Minibinder substitutions against a Sharonstreetvirus phage protein

The target is a phage protein from Sharonstreetvirus, possibly a single domain of it: MPKLTRIYVKVTADEVMGIHTDNSGMQFSLGVVMAQVFEMEIGETPFLLAVHLATNGHKYVVTDVRSGCQWPDHIQQAHFHDEQGRKLGLVAAAKQYVDDYLTRAARNQAGPMKVAARIVSWPPIRDALVEAEVIEPDEIYPVIE

The starting binder has 63 residues: SKREEIRRGYRRYLRRQKRIEERQDEFESEEDLFEELQRNTRRFFRAVERVTGKKSSFFNLFV

Modelled complex:
Amino acid sequence: MPKLTRIYVKVTADEVMGIHTDNSGMQFSLGVVMAQVFEMEIGETPFLLAVHLATNGHKYVVTDVRSGCQWPDHIQQAHFHDEQGRKLGLVAAAKQYVDDYLTRAARNQAGPMKVAARIVSWPPIRDALVEAEVIEPDEIYPVIE
Amino acid sequence: SKREEIRRGYRRYLRRQKRIEERQDEFESEEDLFEELQRNTRRFFRAVERVTGKKSSFFNLFV
């Protein structure tokens, strides 16, 4: 059985859930999801990614753990199978989705180095976690750097 | 009120999430674990959408 852990994600701002503002002026609320966390190298940069349920409770999505921001689409049915038609687990399907996205991005003149740079440029979720007193200022998040 | 309803729903959502995390090894199958996760997720976010009239979504990296 997969080992799931709670991670924090940025969701649509809601006054009841609390509103945070990042350095770019974007407003969001803190959400919590149960996820499988995995590492993936993109453009020679290691990223900590998480696969978890979308807000519809039906589809799965990939989120960048550092920023708490989701990759743009959900994991498709085809990603849950390898080239031989054998079923894949959730992390393997997530990796296949990311590879597929990177292939499409490269065709549109955004190679993996450019994609990695875009991900790195997103403000970290950590500042909001400190502001909300979810973690202490000196506390590590995520646990794996 | 609408706000109090969402607040109570969010507390239940978080409590159930924590319980699922703590007890994940106690589920009889992987299917049962994911079914519980799906139910908890739908229960909260559908309620938020019903009360606010707005779809909840996670922020996209490239939006």

The site consists mainly of strands and loops. The binder's first helix runs past the target's V16, V32 and R6, its second crosses L4, L53 and T55, and its C-terminal tail extends from T12 to the helix bearing I119. Every structure and outcome here is computed, not measured. Each trial alters the template, meaning the best design so far.

Trial 1. R7H+Y10F+I20A is predicted to weaken affinity greatly, leaving no reliable pose. In the template's first helix, R7 rests on the target's V16 and Y10 hydrogen-bonds to the backbone of the target's L30, while I20 is peripheral. Phenylalanine lacks the hydroxyl for that bond, a possible cause that cannot be separated from the other changes.

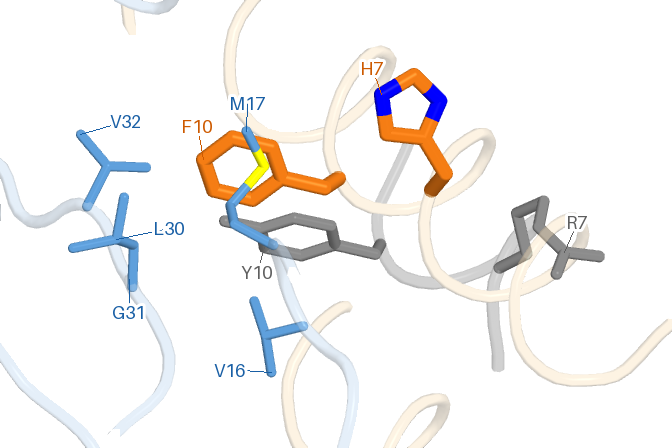
Y10F and R7H near the target's V16, M17 and L30, with old side chains gray, new ones orange and target residues blue. In every panel, a dashed line is a polar contact in that particular model; some don't hold up in repeat predictions, and the text doesn't count them.

Trial 2. By the model's reckoning, Q24F+F34Y+F62D is a far weaker binder than the template, with no dependable placement. Q24 and F34 both lie against the target's L4, and the tail's F62 meets the target's P72, Y101 and I119. A charged aspartate probably suits that greasy patch poorly, though added bulk near L4 may also matter.

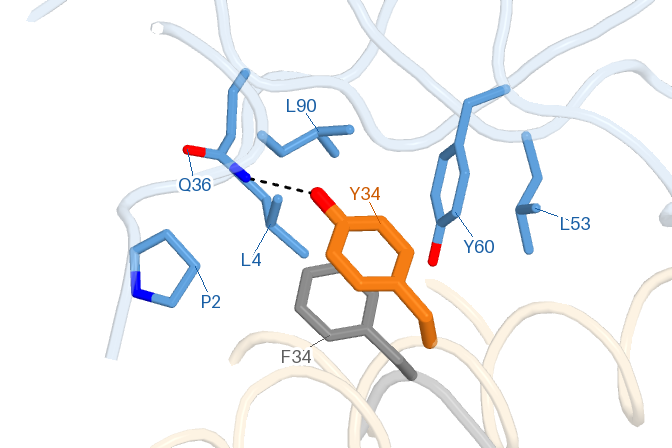
F34Y beside the target's L4, L53 and L90.

Trial 3. Bearing E21A+F27Y+F44M, the binder is expected to bind much less strongly, and its position becomes uncertain. Alanine removes E21's salt bridge to the target's R6 and shortens a side chain that reaches the target's M34. F27 and F44 hardly meet the target, so any harm there may involve the binder's own fold.

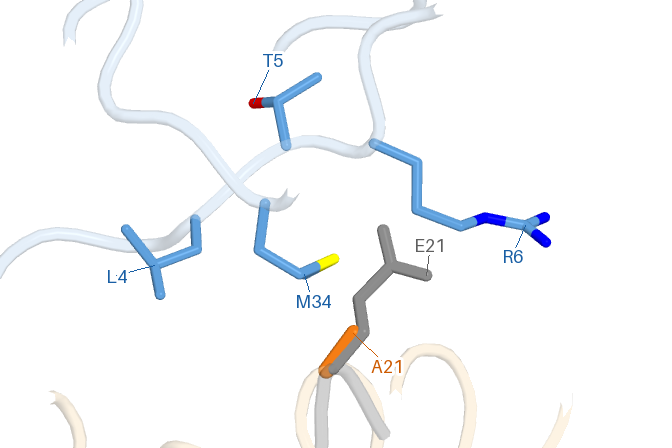
E21A beside the target's T5, R6 and M34.

Trial 4. E21Q+Q38R improves predicted affinity and becomes the template. Q21 still lies against the target's M34 but gives up the salt bridge to R6, which is evidently dispensable here. On the second helix, R38 preserves contact with the target's L53 and adds a hydrogen bond to its Y60. Arginine's long stem and polar tip plausibly suit both jobs.

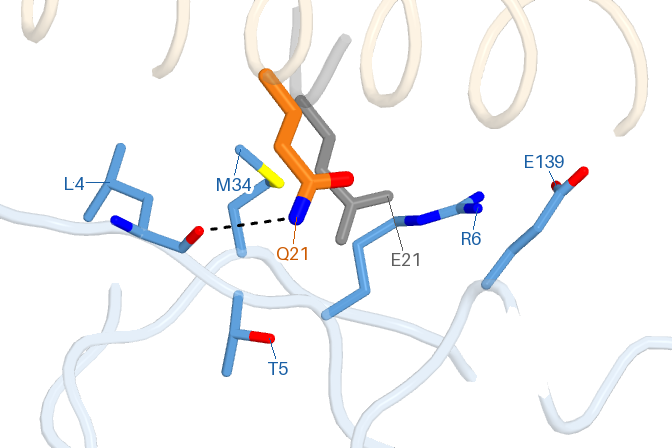
E21Q beside the target's L4, R6 and M34.

Trial 5. The model rates E30K+R42I+F59K far below the template and cannot place it with confidence. E30, beside the target's P2, reverses charge, and isoleucine cannot reproduce R42's side-chain hydrogen bonding near the target's G57. Lysine also replaces the F59 ring, which lies against the target's K10, M26 and W122. Any of these could be responsible.

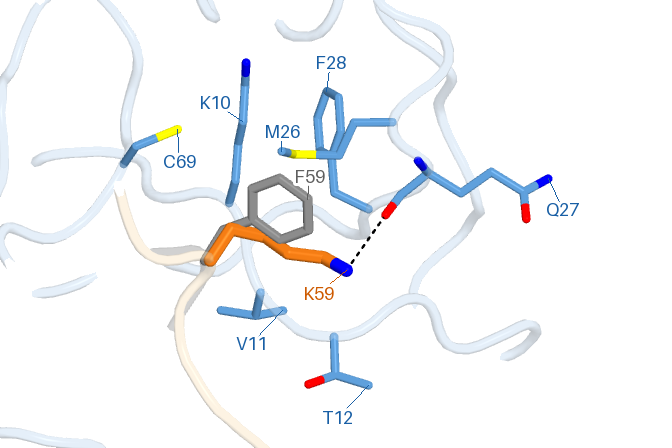
F59K among the target's K10, M26 and F28.

Trial 6. With K18N+E30N+N60K, the binder is predicted to bind less strongly. N18 trades a salt bridge with the target's E139 for a hydrogen bond to its R6, N30 only grazes the target's P2, and K60 adds contact with the target's Q70. The binder's Q17 and R42 also lose bonds to the target backbone, and the losses apparently outweigh the gains.

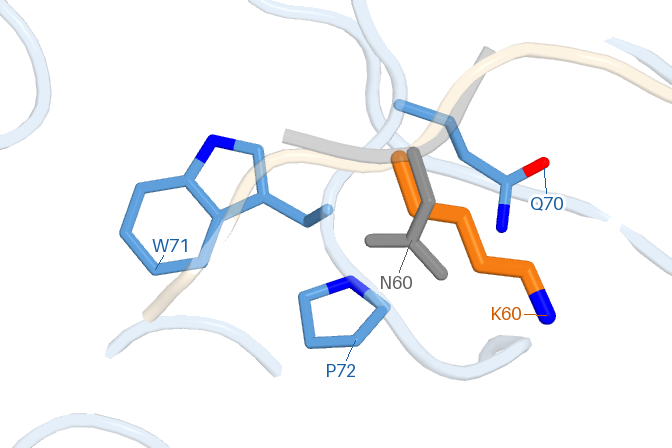
N60K beside the target's Q70, W71 and P72.

Trial 7. Q24V+L33V+T41Q raises computed affinity and is carried forward. Although Q24's hydrogen bonds disappear, both valines nestle against the target's P2 and L4, a nonpolar pairing that may suit this segment. Q41 exchanges threonine's packing for hydrogen bonds to the backbone of the target's L53 and A54. The binder's E30 also gains bonds to the target's Q36 and L90 backbone.

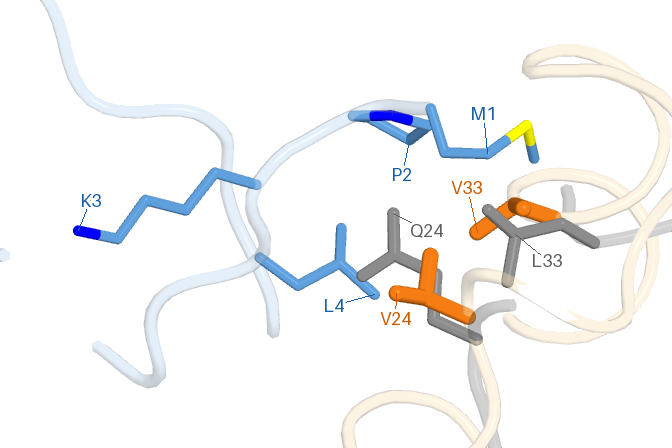
Q24V and L33V beside the target's residues M1 to L4.

Trial 8. In the model, V24A binds far more weakly than the template and has no trustworthy pose. This lone substitution isolates position 24. Glutamine and valine both reach the target's P2 and L4, whereas alanine is probably too short to cover them.

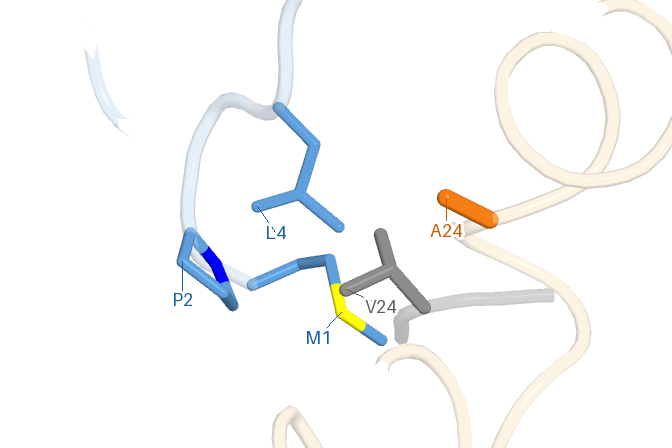
V24A beside the target's M1, P2 and L4.

Trial 9. Carrying Q17V+Q41T+F58N, the binder is expected to hold the target much less tightly. V17 still touches the target's M34 but loses the hydrogen bonds to R6 and V32, and T41 loses those to the target's L53 and A54. The tail's F58 fills a pocket lined by the target's V9, V11, H52 and A54; small, polar asparagine scarcely engages it. All of these losses may contribute.

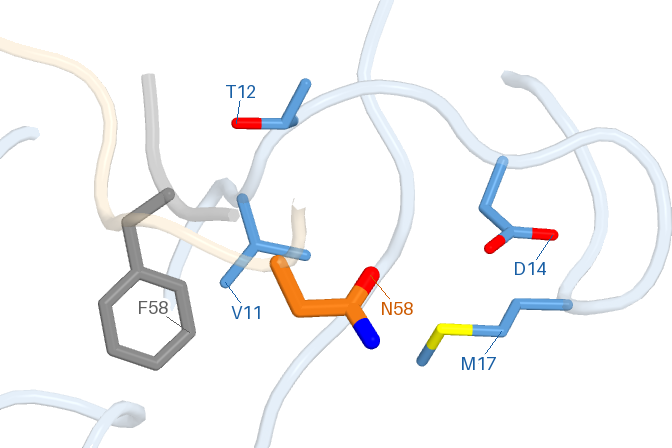
F58N near the target's V11, T12 and M17, with the old binder laid onto the new pose.

Trial 10. Y13Q+Q41S+R42I sharply lowers predicted affinity, and no convincing pose emerges. In the template, Y13 bonds to the backbone of the target's V32, Q41 to that of L53 and A54, and R42 to the target's N56 and H58. Each replacement is shorter or nonpolar, and so probably cannot make the same bonds.

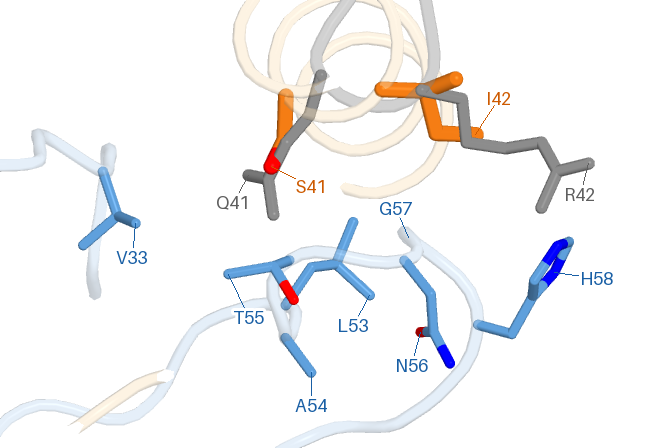
R42I and Q41S beside the target's residues L53 to H58.

Trial 11. By the model's estimate, F58L is a stronger binder, and it becomes the template. Leucine retains contact with the target's V9, H52, A54, T55 and Q70 while releasing V11 and V61. The pocket seems to accept either hydrophobic side chain, with the smaller perhaps fitting more comfortably. The binder's R38 also gains a bond to the backbone of the target's H58.

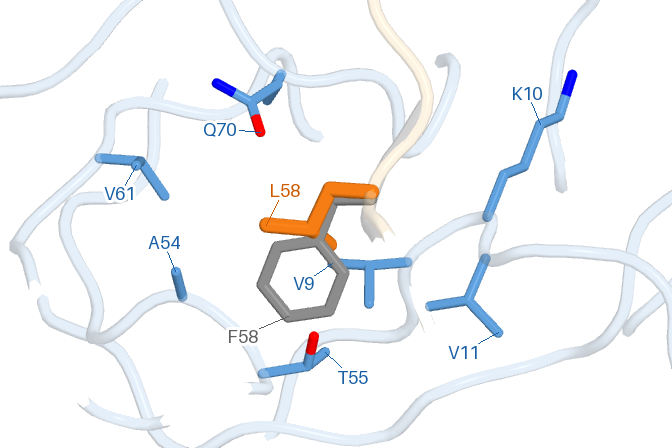
F58L among the target's V9, V11, A54 and Q70.

Trial 12. Bearing I20P, the binder is predicted to bind much less strongly, and its pose shifts. I20 only brushes the target's L4, and proline makes no lasting contact. Proline lacks the backbone NH that a helix needs, so distortion of the first helix is the likely cause. Consistent with this, neighboring Q17 loses its hold on the target's V32 and M34.

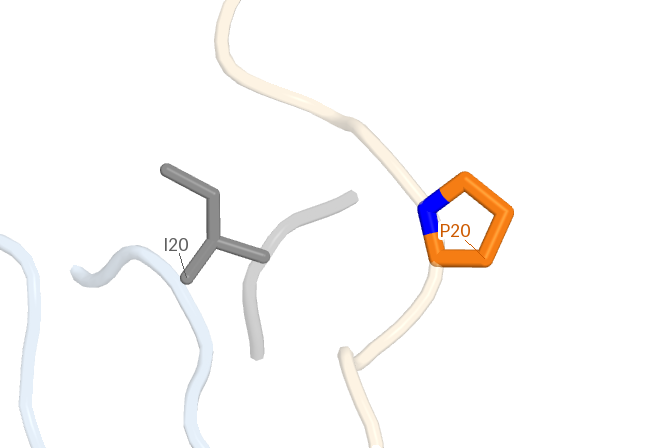
I20P, with the old binder laid onto the new pose and no target residue near enough to draw.

Trial 13. V33L+S56A+L58F greatly reduces computed affinity. Local contacts explain little: L33 still meets the target's P2 and L4, A56 keeps its backbone bond to the target's T55, and F58 refills the pocket. Two of the changes reverse earlier accepted ones, however, and the binder's E30 loses its bonds to the target's Q36 and L90, suggesting that the second helix sits differently.

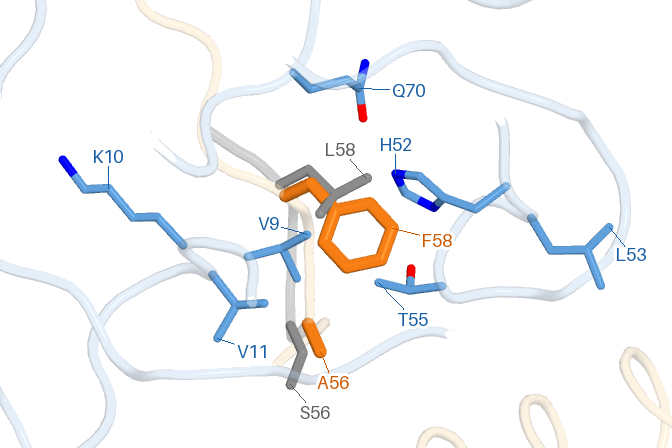
L58F and S56A near the target's V9, H52 and T55.

Trial 14. The model ranks S29D+Q41T+F59M far below the template, without a credible pose. S29 is marginal, near the target's M1. Threonine again removes the glutamine that reaches the target's A54 backbone, and flexible methionine replaces the flat ring against the target's K10, V11, M26 and F28. These last two are the likelier causes, though neither is isolated.

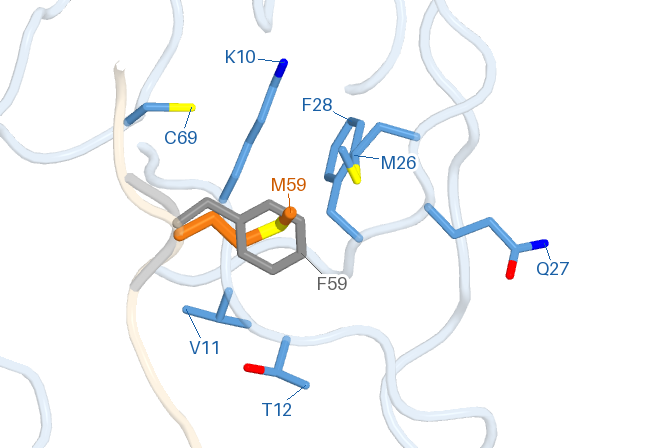
F59M among the target's K10, V11, M26 and F28.

Trial 15. With R38Q alone, the binder is expected to bind far less strongly and cannot be placed reliably. R38 lies along the target's L53 and bonds to the backbone of G57 and H58, which shorter glutamine probably cannot reach. Since the starting design docks with glutamine here, the dependence on arginine may have grown as the interface changed.

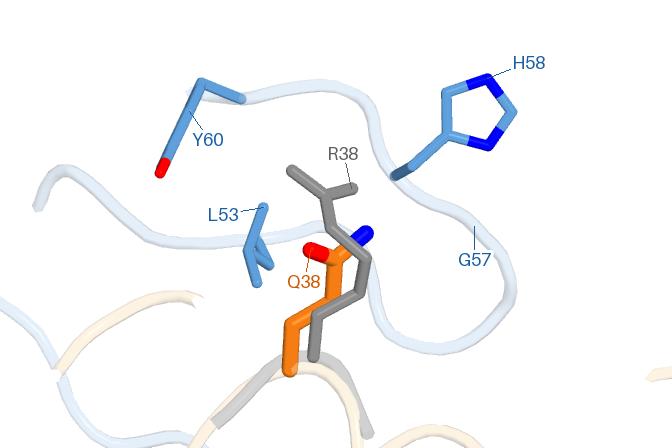
R38Q beside the target's L53, G57, H58 and Y60.

Trial 16. Q17E+F45Y weakens predicted affinity severely, even though E17 forms a salt bridge with the target's R6 and Y45, still against the target's T55, bonds to the V32 backbone. The binder's Q17 and Y13 bonds to that backbone both vanish. Glutamate cannot donate a hydrogen bond as glutamine does, and the new tyrosine may compete with Y13.

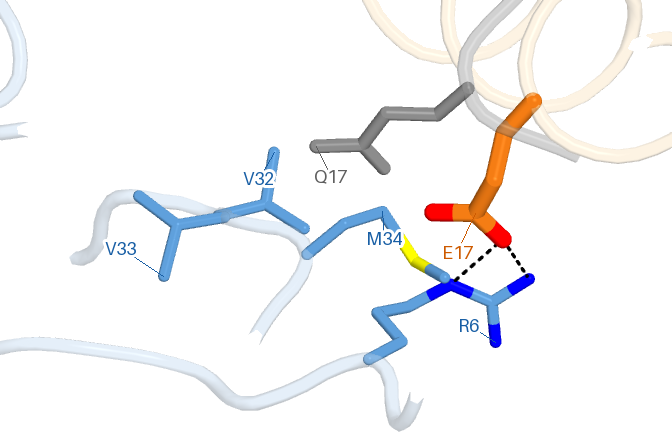
Q17E beside the target's R6, V32 and M34.

Trial 17. By the model's reckoning, R3V+I6M+V63Q is a stronger binder, and it becomes the template. V3 settles against the target's E15, where arginine had little contact, and M6 keeps the contact with the target's V16. Q63 bonds to the target's R118 through its own backbone. The binder's R7 and Y10 also gain contacts along the target's E15 to M17, so closer seating of the first helix may explain the gain.

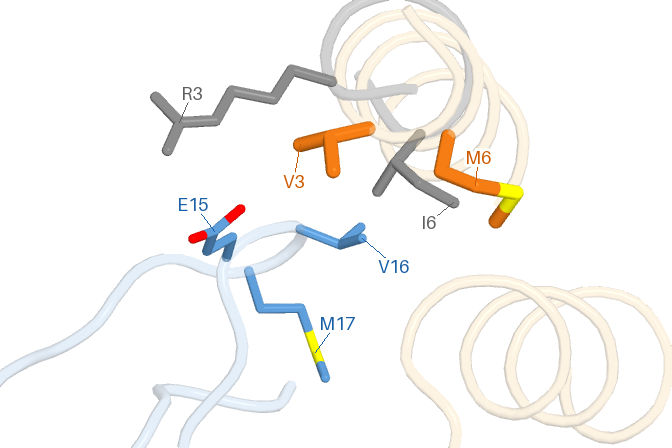
R3V and I6M beside the target's E15, V16 and M17.

Trial 18. Carrying R38Q+S56D+S57P, the binder is predicted to bind much more weakly, with no well-defined pose. Besides the loss of arginine, the changes affect tail residues whose backbones bond to the target's T55 and T12. Proline at 57 cannot donate a backbone hydrogen bond, but trial 15 suggests that R38Q alone could suffice.

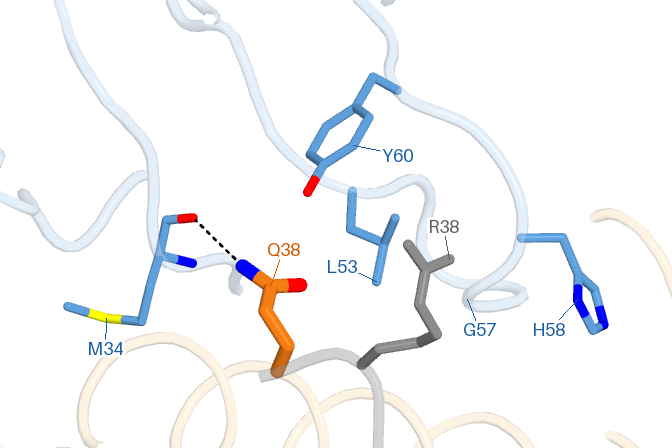
R38Q near the target's M34, L53, G57 and H58.

Trial 19. R38Q, now alone on the updated template, again causes a large fall in computed affinity. Glutamine makes no persistent target contact. The binder's E30 also loses its bonds to the target's Q36 and L90, and E31 its salt bridge to the target's K87, implying that R38 helps anchor the second helix.

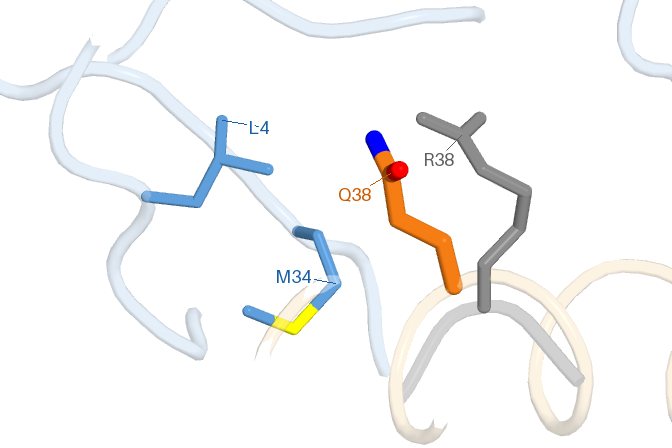
R38Q with the target's L4 and M34, the old binder laid onto the new pose.

The best design is that of trial 17, which carries R3V+I6M+E21Q+Q24V+L33V+Q38R+T41Q+F58L+V63Q. It has a confidently modelled interface and is predicted to bind far better than the starting design.

Its sequence is: SKVEEMRRGYRRYLRRQKRIQERVDEFESEEDVFEELRRNQRRFFRAVERVTGKKSSLFNLFQ

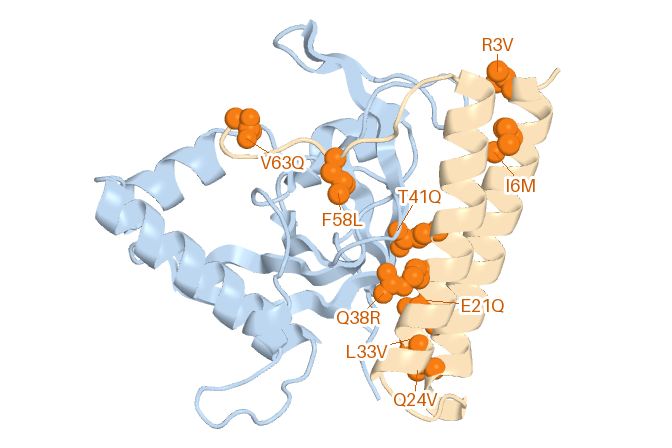
The final complex, with the target pale blue, the binder pale orange and side chains that differ from the start as orange spheres.

The predictions favor a binder that covers the target's nonpolar patches and hydrogen-bonds to its exposed backbone. Single substitutions give the firmest guidance: arginine at binder position 38 for the target's G57 and H58, leucine at 58 for the pocket by the target's V9 and A54, and valine rather than alanine at 24 for the target's P2 and L4.

Grouped substitutions and modelled contacts lend weaker support to hydrogen-bond donors at binder positions 10, 13 and 17 along the target's L30 to V32, and to long polar side chains at 41 and 42. They also favor hydrophobic V33, F34, F59, L61 and F62 in the binder, with the tail's backbone free to pair with the target's K10, T12 and Q70. The changes to avoid are proline within the first helix, truncation of the anchoring side chains and, more tentatively, charges at 59 or 62 and salt bridges gained at the expense of backbone hydrogen bonds.